Scientist: What is the target?

Colleague: A bacterial protein containing a cupin type-2 domain. The site takes in its N-terminus, short helices and the neighbouring strands and loops, with hydrophobic patches set among charged side chains.

Scientist: The target sequence is: MDKYLITREEIDTLTGISKTHFLNDNAKRSNKSLGDLTGLTGFGFHIIEVEPGRESSEFHKHYHEDECVYVLEGEATAKIGAHSYSIKAGDFIGYRAGGQAHSIENTGDTTLKCIVVGQRLDHDVGDYPNLQKRIYRQQGLPWNLVDIAAISEPKAGKKV

The starting nanobody is: QVQLQESGGGLVQAGGSLRLSCAASGTDFDILIDGWYRQAPGKEREFVAAIILGTLPEYADSVKGRFTISRDNAKNTVYLQMNSLKPEDTAVYYCAVLAYTEGGRGALEYWGQGTQVTVSS

A model of the two together, with the target as the first chain:
């Protein structure tokens, strides 16, 4: 199928795919991957819905991939680093690569609806600071999730 | 991985009906789009119908009003009901899906082996 355009009316009829984050049982959201439905490969483009009391993701940062969020409907609390911000329809958040860790909790009383865009590079590293875990993603390899405390930092070569 | 098995093809007279089935099997996959395509001898493969996330159907102009795509989520099976068949509908019909599977972030295409539909005058 050679589909470029998905109209607003068509998007509204779709049932999103519900996912729970593998590190956070409260991070539960519905996803409509408009990027994948139209054959985009360089980045993900999702319409997400998050019910009251739920989170969009586990608190995390990316070292190489940019991510951003645009709020379509509802209100929520965005945690960015050590700060919390009230966000509402019309607000934009740019999560630059190497920036502070972030997450969104729907602290409102209606469904939070957002556009989420994220790069899809061949390689990325992410941290989950509240869990002290690191994830390594390399195209062609399984995702590797490790405890940060278990990581060693060898030097190249040793003197003989 | 997703494996697809088509069935329901055969020989039918013009004006008749057939229902094609495509069963999807495998582990840990989510289907985004179910599709039907066809290829007549000496022609390029062409789009016939698709159903997006099990709810939004799309049809080629040549089959609108005659063909209906539907999905049974419990059986992981997509159907193509073909009514008012014409000799021009003669082709090998392929099902295809766009699906998420383990080991990646993007969706991949998976194809069936095809089933022959022959419409005689």
């Amino acid at each position: 199928m050679d589909k470029y355009l998905i109209t607003r009316e068509e998007i509204d009829t779709l049932t999103g795919i519900s996912k729970t984050h593998f590190l956070n049982d409260n991070a539960k959201r519905s996803n409509k991957s408009l990027g994948d439905l139209t054959g985009l490969t360089g980045f993900g483009f999702h319409i997400i819905e998050v019910e009251p009391g739920r989170e969009s993701s586990e608190f995390h940062k990316h070292y190489h991939e940019d991510e951003c969020v645009y709020v379509l409907e509802g209100e929520a609390t965005a945690k960015i680093g050590a700060h919390s911000y009230s966000i509402k329809a019309g607000d934009f958040i740019g999560y630059r690569a190497g920036g502070q860790a972030h997450s969104i909790e729907n602290t409102g009383d209606t469904t939070l609806k957002c556009i989420v865009v994220g790069q899809r590079l061949d390689h990325d590293v992410g941290d989950y600071p509240n869990l002290q875990k690191r994830i390594y993603r390399q195209q062609g390899l399984p995702w590797n999730l490790v405890d940060i405390a278990a990581i060693s930092e060898p030097k190249a070569g040793k003197k003989v | 991985q997703v494996q697809l098995q088509e069935s329901g093809g055969g020989l039918v007279q013009a004006g008749g009906s057939l229902r094609l089935s495509c069963a999807a099997s495998g582990t840990d996959f989510d289907i985004l789009i179910d599709g039907w395509y066809r290829q007549a001898p000496g022609k390029e493969r062409e789009f016939v119908a698709a159903i997006i996330l099990g709810t939004l159907p799309e049809y080629a102009d040549s089959v609108k009003g005659r063909f209906t795509i539907s999905r049974d989520n419990a059986k992981n099976t997509v159907y193509l009901q073909m009514n008012s068949l014409k000799p021009e509908d003669t082709a090998v019909y392929y099902c295809a899906v766009l699906a998420y599977t383990e080991g990646g972030r993007g969706a991949l295409e998976y194809w069936g082996q095809g089933t022959q539909v022959t419409v005689s005058s």

How do they meet?

Colleague: Every structure and outcome here is a computed prediction, with nothing measured. Numbering runs sequentially along each chain, without an antibody scheme. The binder's CDR1 lies against target I17 and K19, its CDR2 covers L14 and L37, and its CDR3 reaches D36 and W143. Framework residues Y37 and F47 meet the target's M1. We compare each mutant with the parent, the best design so far.

Scientist: With T55V and T101I swapped in, does the binder hold on any differently?

Colleague: Yes, it is predicted to lose hold, so the parent stays. In CDR2, T55 hydrogen-bonds to the backbone of target T13. Valine is similar in size but has no hydroxyl, and merely rests against T13. Position 101 in CDR3 makes no lasting contact either way. The missing bond is the likely cost, though the swaps aren't separated.

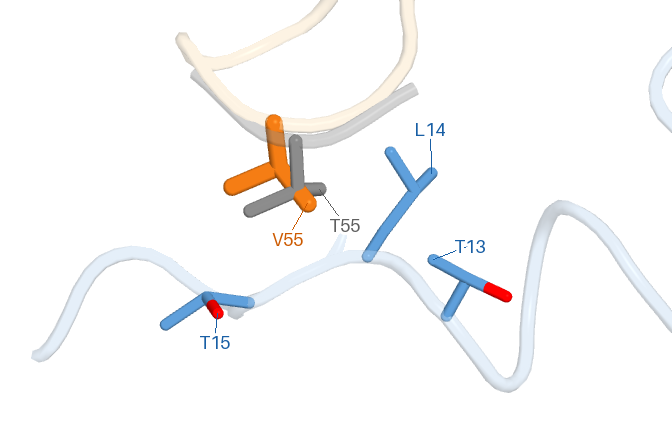
T55V beside target T13, L14 and T15, with the old side chain gray, the new one orange and target residues blue. Throughout, dashed lines are the polar contacts of just the one model drawn; a bond that most other predictions lack is treated as absent in the text.

Scientist: Is the I52R and T55Y mutant a better binder than the parent?

Colleague: No, it is predicted to be far poorer, and we drop it. In the parent's CDR2, I52 nestles among target M1, K3, L14 and L37. The mutant has no reliable placement, so its contacts are unknown. Arginine would bring positive charge into a largely greasy patch beside K3, and tyrosine may be too bulky to keep T55's bond.

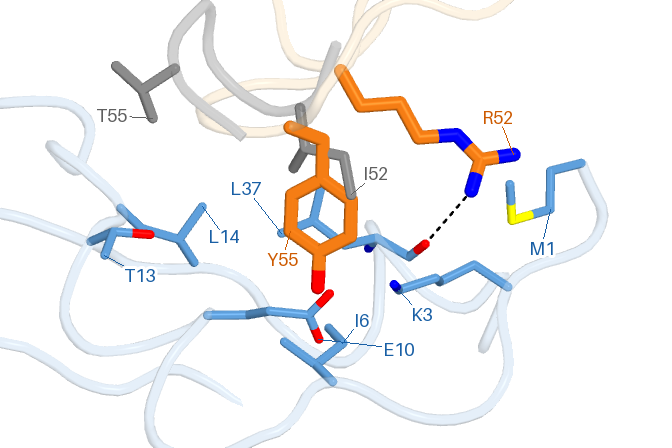
I52R and T55Y near target M1, K3, T13, L14 and L37.

Scientist: Up, down or flat: binding after P57T?

Colleague: Up, in the prediction, and this becomes the parent. Neither residue at this CDR2 position keeps contact with the target. Elsewhere, binder A107 now meets target D36, and binder R105 no longer sits near the like charge of target R120. Removing proline may let the loop settle differently, but the contacts don't establish the cause.

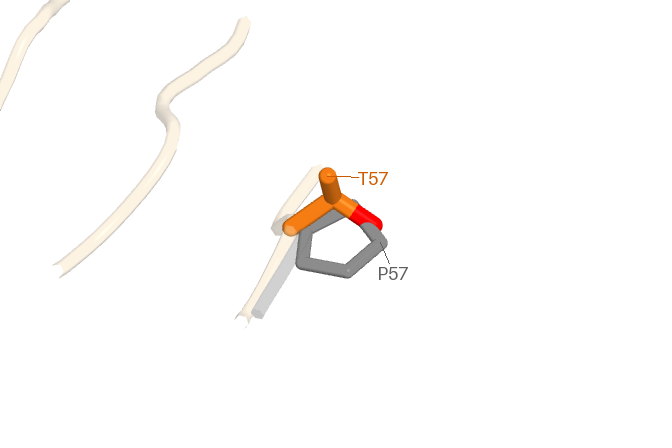
P57T, with no target residue close enough to draw.

Scientist: Will D30R let the binder engage the target more strongly?

Colleague: No, far less strongly by the prediction, so D30 stays. This CDR1 aspartate touches target I17 and forms a salt bridge with K19. Arginine still touches I17 but replaces that attraction with a like charge. Binder F47, I52 and E58 also lose contact with target M1. As a lone swap, it suggests that the negative charge facing K19 matters.

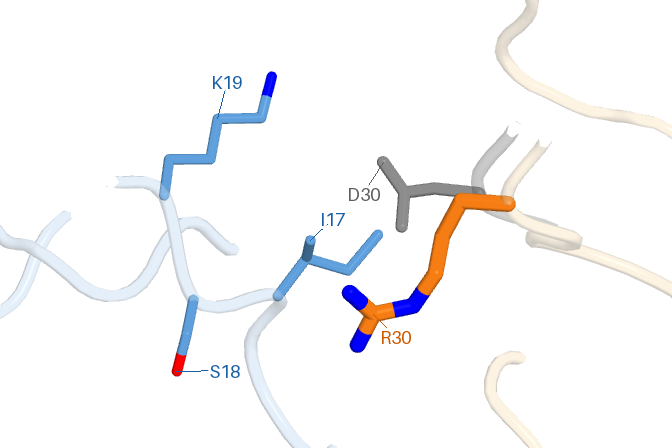
D30R beside target I17, S18 and K19.

Scientist: Do L53I and L98N leave affinity intact?

Colleague: No, predicted affinity drops sharply, and neither is kept. L53 in CDR2 lies against target L14 and I17, while L98 in CDR3 only grazes D36. The mutant's position on the target is too uncertain to read contacts from. Isoleucine branches closer to the backbone and might fit badly, or asparagine might remove hydrophobic support for CDR3.

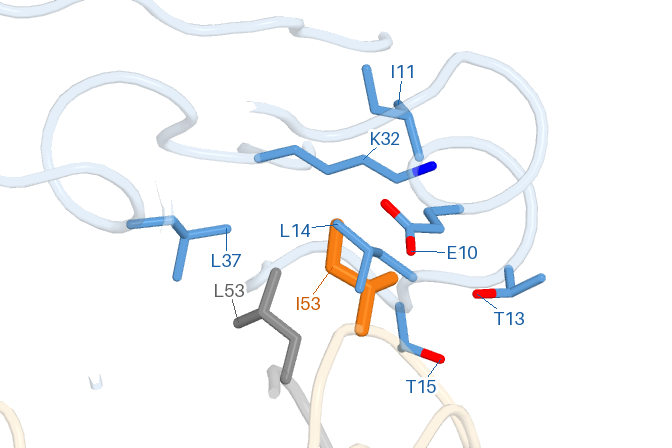
L53I, overlaid on the parent's pose, near target L14, T15, K32 and L37.

Scientist: Do L56F and G106A reduce affinity?

Colleague: Yes, predicted affinity falls a long way, and the parent stands. F56 in CDR2 touches target E10 and L14, as leucine does. In CDR3, glycine brushes target D36 and R120, and alanine only R120. Further off, binder D30 and L32 lose target I17, and binder Y37 loses its hydrogen bond to M1's backbone. Despite some new contacts, the added bulk may shift the binder out of place.

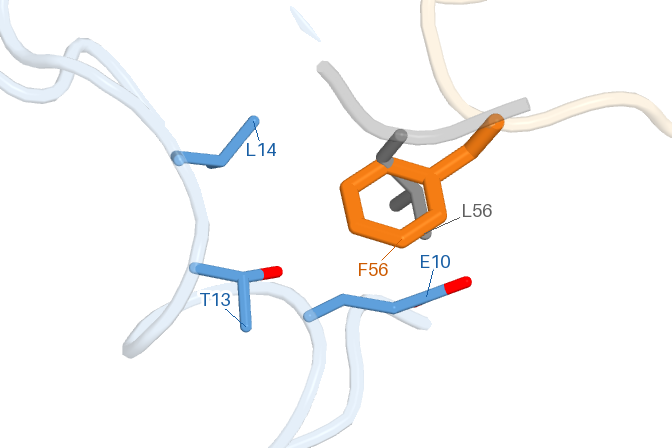
L56F beside target E10, T13 and L14.

Scientist: If we swap in L53R and Y100E, does the hold change?

Colleague: Not really, the predicted hold is about the same, so we keep the parent. R53 retains leucine's contacts with target L14 and I17 and adds hydrogen bonds to the backbone of T15 and G16. In CDR3, Y100 leans on target I17 and D36 and hydrogen-bonds to S33 and D36. Glutamate keeps the S33 bond and gains a salt bridge to K19, but sits near the negative D36. Binder F47 and E58 also lose target M1, so gains and losses may cancel.

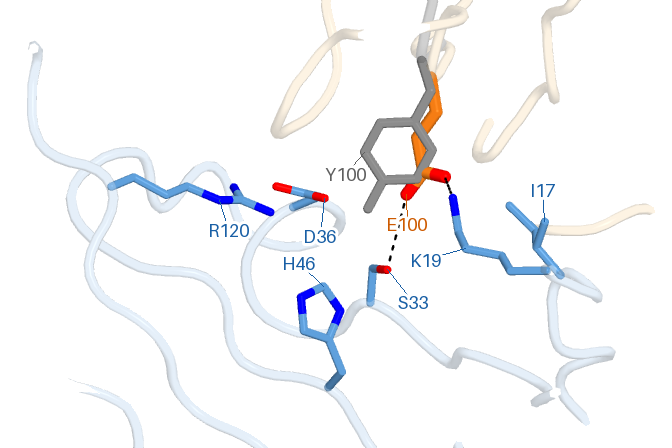
Y100E among target I17, K19, S33 and D36.

Scientist: Does the L53K and L98E mutant bind better than the parent?

Colleague: No, much worse in the prediction, and it is set aside. No dependable pose emerges. Lysine replaces the leucine facing target L14 and I17, and glutamate could be repelled by target D36. Since arginine at 53 is tolerated alongside Y100E, positive charge alone is an unlikely explanation. Suspicion falls on losing L98, though that swap isn't isolated.

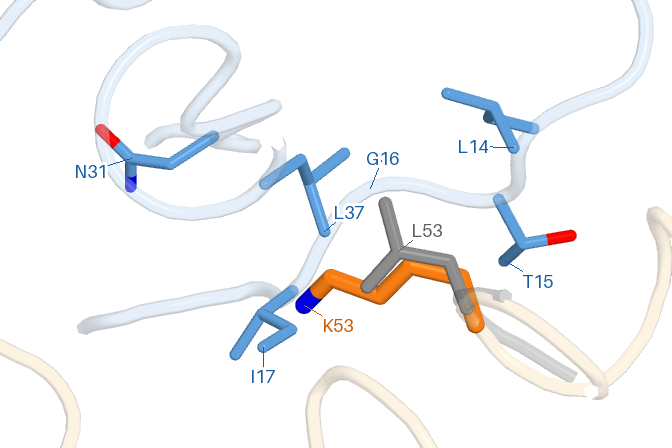
L53K, overlaid on the parent's pose, near target L14, T15, G16 and I17.

Scientist: Up, down or flat after E58G and L98T?

Colleague: Predicted binding is down, so the parent is unchanged. E58 in CDR2 touches target M1 and pairs with K3, though it lies near the negative E10. Glycine gives all that up, and T98 makes no lasting contact. Binder A50 picks up M1, but I52 loses target L14 and T55 loses its bond to T13. CDR2 seems to loosen, and either swap could contribute.

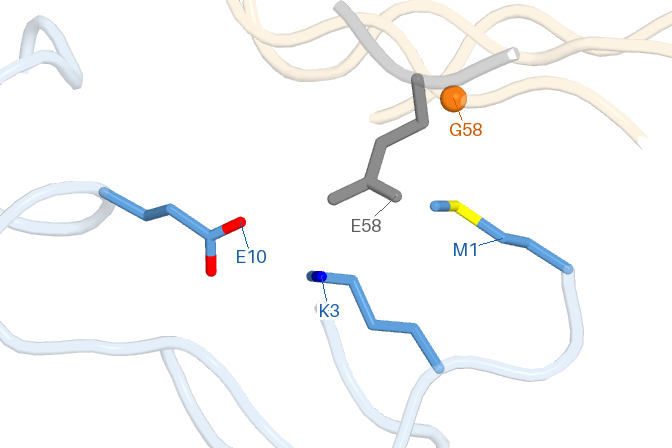
E58G near target M1, K3 and E10.

Scientist: Will R105L and G106E strengthen engagement?

Colleague: No, modelled binding is about as strong, and we don't adopt them. R105 in CDR3 forms a salt bridge with target E65, hydrogen-bonds to L121's backbone and lies along R120, R137 and W143. Leucine keeps only W143, and E106 has no steady partner. Perhaps arginine's bonds are offset by repulsion from R137 and the cost of shedding water.

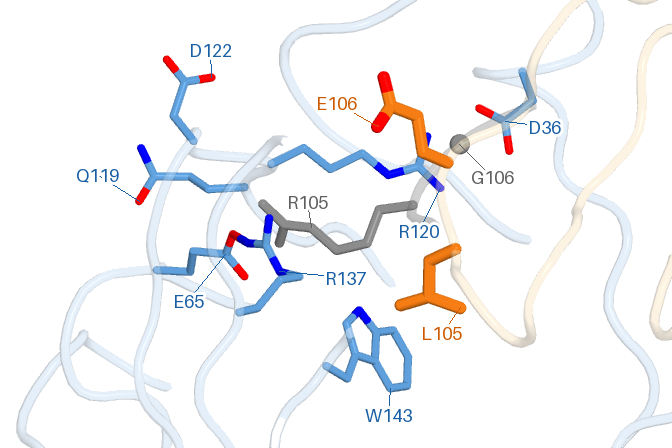
R105L and G106E near target D36, E65, R120, R137 and W143.

Scientist: Do E58K and Y100T leave affinity intact?

Colleague: Yes, predicted affinity holds level, and the parent remains. K58 trades partners, pairing with target E10 while facing the like charge of K3. T100 gives up tyrosine's hydrogen bonds and only skims target D36, while binder L32 shifts from target I17 to D36. With opposite charges flanking it, position 58 can apparently find a partner either way, and the ring at 100 looks dispensable here.

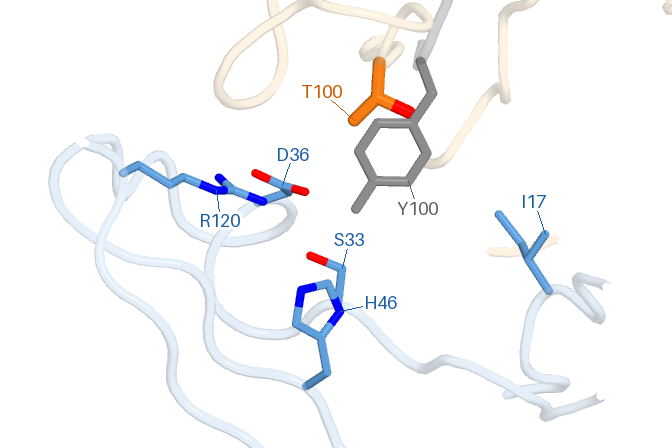
Y100T near target I17, S33 and D36.

Scientist: Do G104Y and A107P reduce affinity?

Colleague: No, predicted affinity rises, and this is the new parent. Both sit in CDR3. G104 just brushes target W143, and tyrosine has no consistent contact in this model. P107 rests on target D36, as alanine does, and binder E58 fits closer against target K3. The contacts explain little. Replacing glycine and adding proline may stiffen the loop in a useful shape.

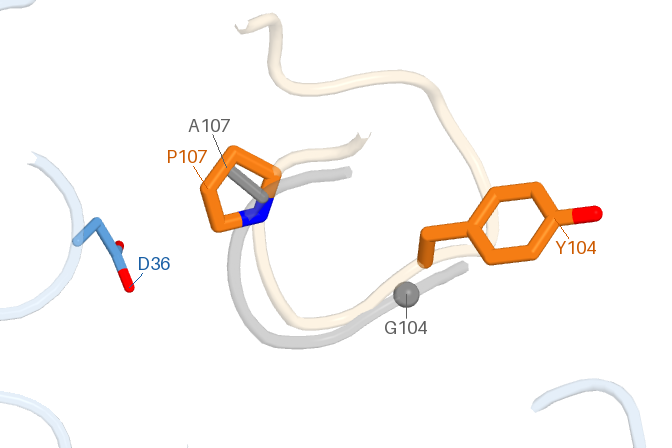
A107P and G104Y, with target D36.

Scientist: With G54E and Y100E, does the binder hold on differently?

Colleague: Yes, it is predicted to hold on better, and both swaps carry forward. G54 in CDR2 has no regular partner, whereas glutamate lies against target T15. Next door, binder L53 gains a backbone-to-backbone hydrogen bond with T15 and reaches target K32 and L37, though binder L32 loses L37. E100 exchanges tyrosine's contacts for a salt bridge to target K19, still close to D36. A snugger CDR2 and the extra charge pair could both help.

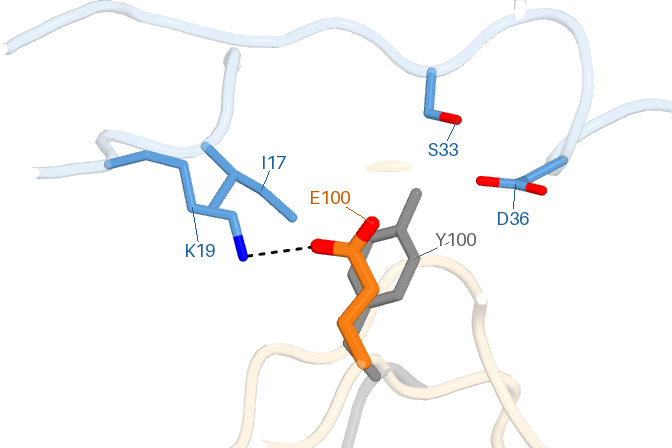
Y100E beside target I17, K19, S33 and D36.

Scientist: Is the D30N and L32F mutant a better binder?

Colleague: No, it is predicted to be far poorer, with no trustworthy placement, so both swaps go. In CDR1, asparagine removes the charge that pairs with target K19, and phenylalanine may crowd the spot where L32 meets target I17 and D36. The result agrees with D30R, although L32F could share the blame.

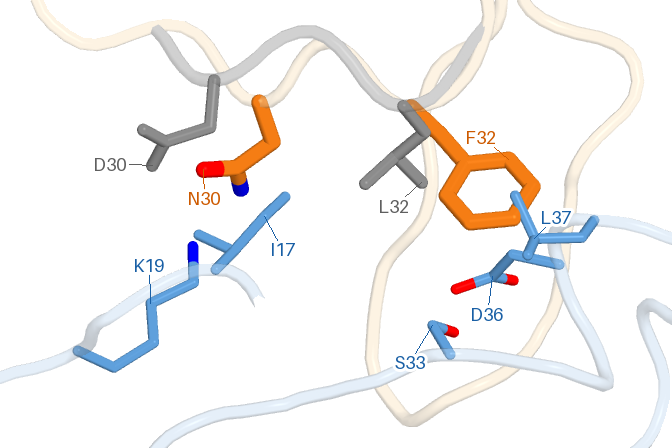
D30N and L32F, overlaid on the parent's pose, near target I17, K19 and D36.

Scientist: Up, down or flat after E58R and G103I?

Colleague: Far down in the prediction, and the parent is kept. The mutant doesn't settle into a credible pose. Arginine forfeits E58's salt bridge to target K3, but so does lysine, without an overall loss. In the parent's CDR3, G103 makes a backbone-to-backbone hydrogen bond with target W143, and a branched side chain might obstruct that close approach.

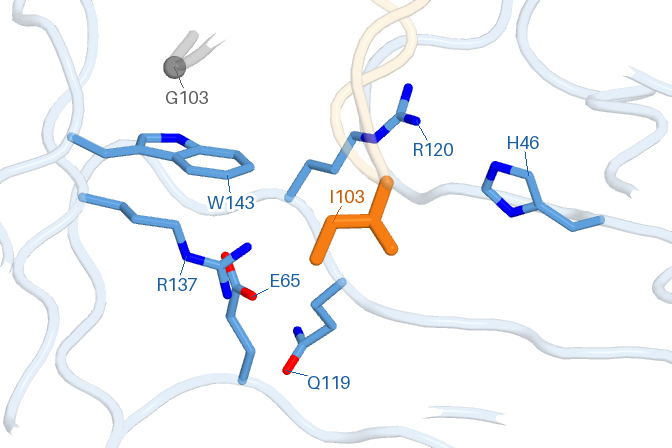
G103I, overlaid on the parent's pose, near target E65, R120, R137 and W143.

Scientist: Which design comes out best overall?

Colleague: The one carrying G54E, P57T, Y100E, G104Y and A107P. Its predicted binding is far better than the start's, with a confidently modelled interface in which binder Y104 now rests on target L141 and P142.

Its sequence is: QVQLQESGGGLVQAGGSLRLSCAASGTDFDILIDGWYRQAPGKEREFVAAIILETLTEYADSVKGRFTISRDNAKNTVYLQMNSLKPEDTAVYYCAVLAETEGYRGPLEYWGQGTQVTVSS

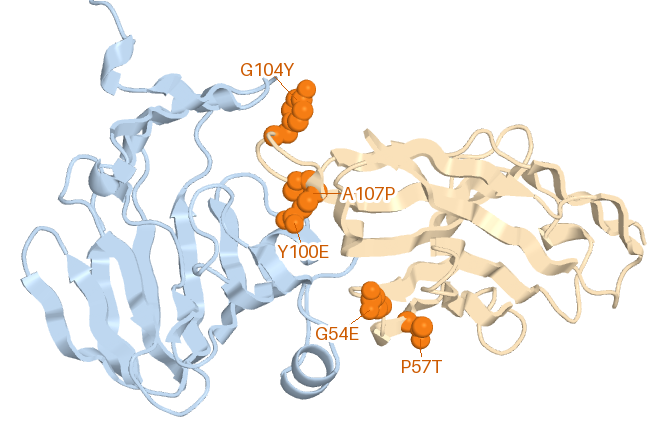
The final complex, with the target pale blue, the binder pale orange and side chains that differ from the start as orange spheres.

Scientist: So what does this target want from a binder?

Colleague: The predictions favor acidic side chains facing target K19, most clearly binder D30, joined by E100. They favor aliphatic residues at binder 32, 33, 52, 53 and 56 over target M1, L14, I17 and L37, with Y37 and F47 at the target's N-terminus. In CDR2, they favor E54 against target T15, T55's hydroxyl for T13's backbone, and threonine over proline at 57. In CDR3, they favor Y104 with P107, and keeping L98 and G103. Binder 58 and 105 look more flexible in what they accept.

Above all, avoid positive charge at binder 30. Be wary too of arginine at 52, aromatics at 32, 55 or 56, polar residues at 98 and bulk at 103, though those cautions all come from paired swaps.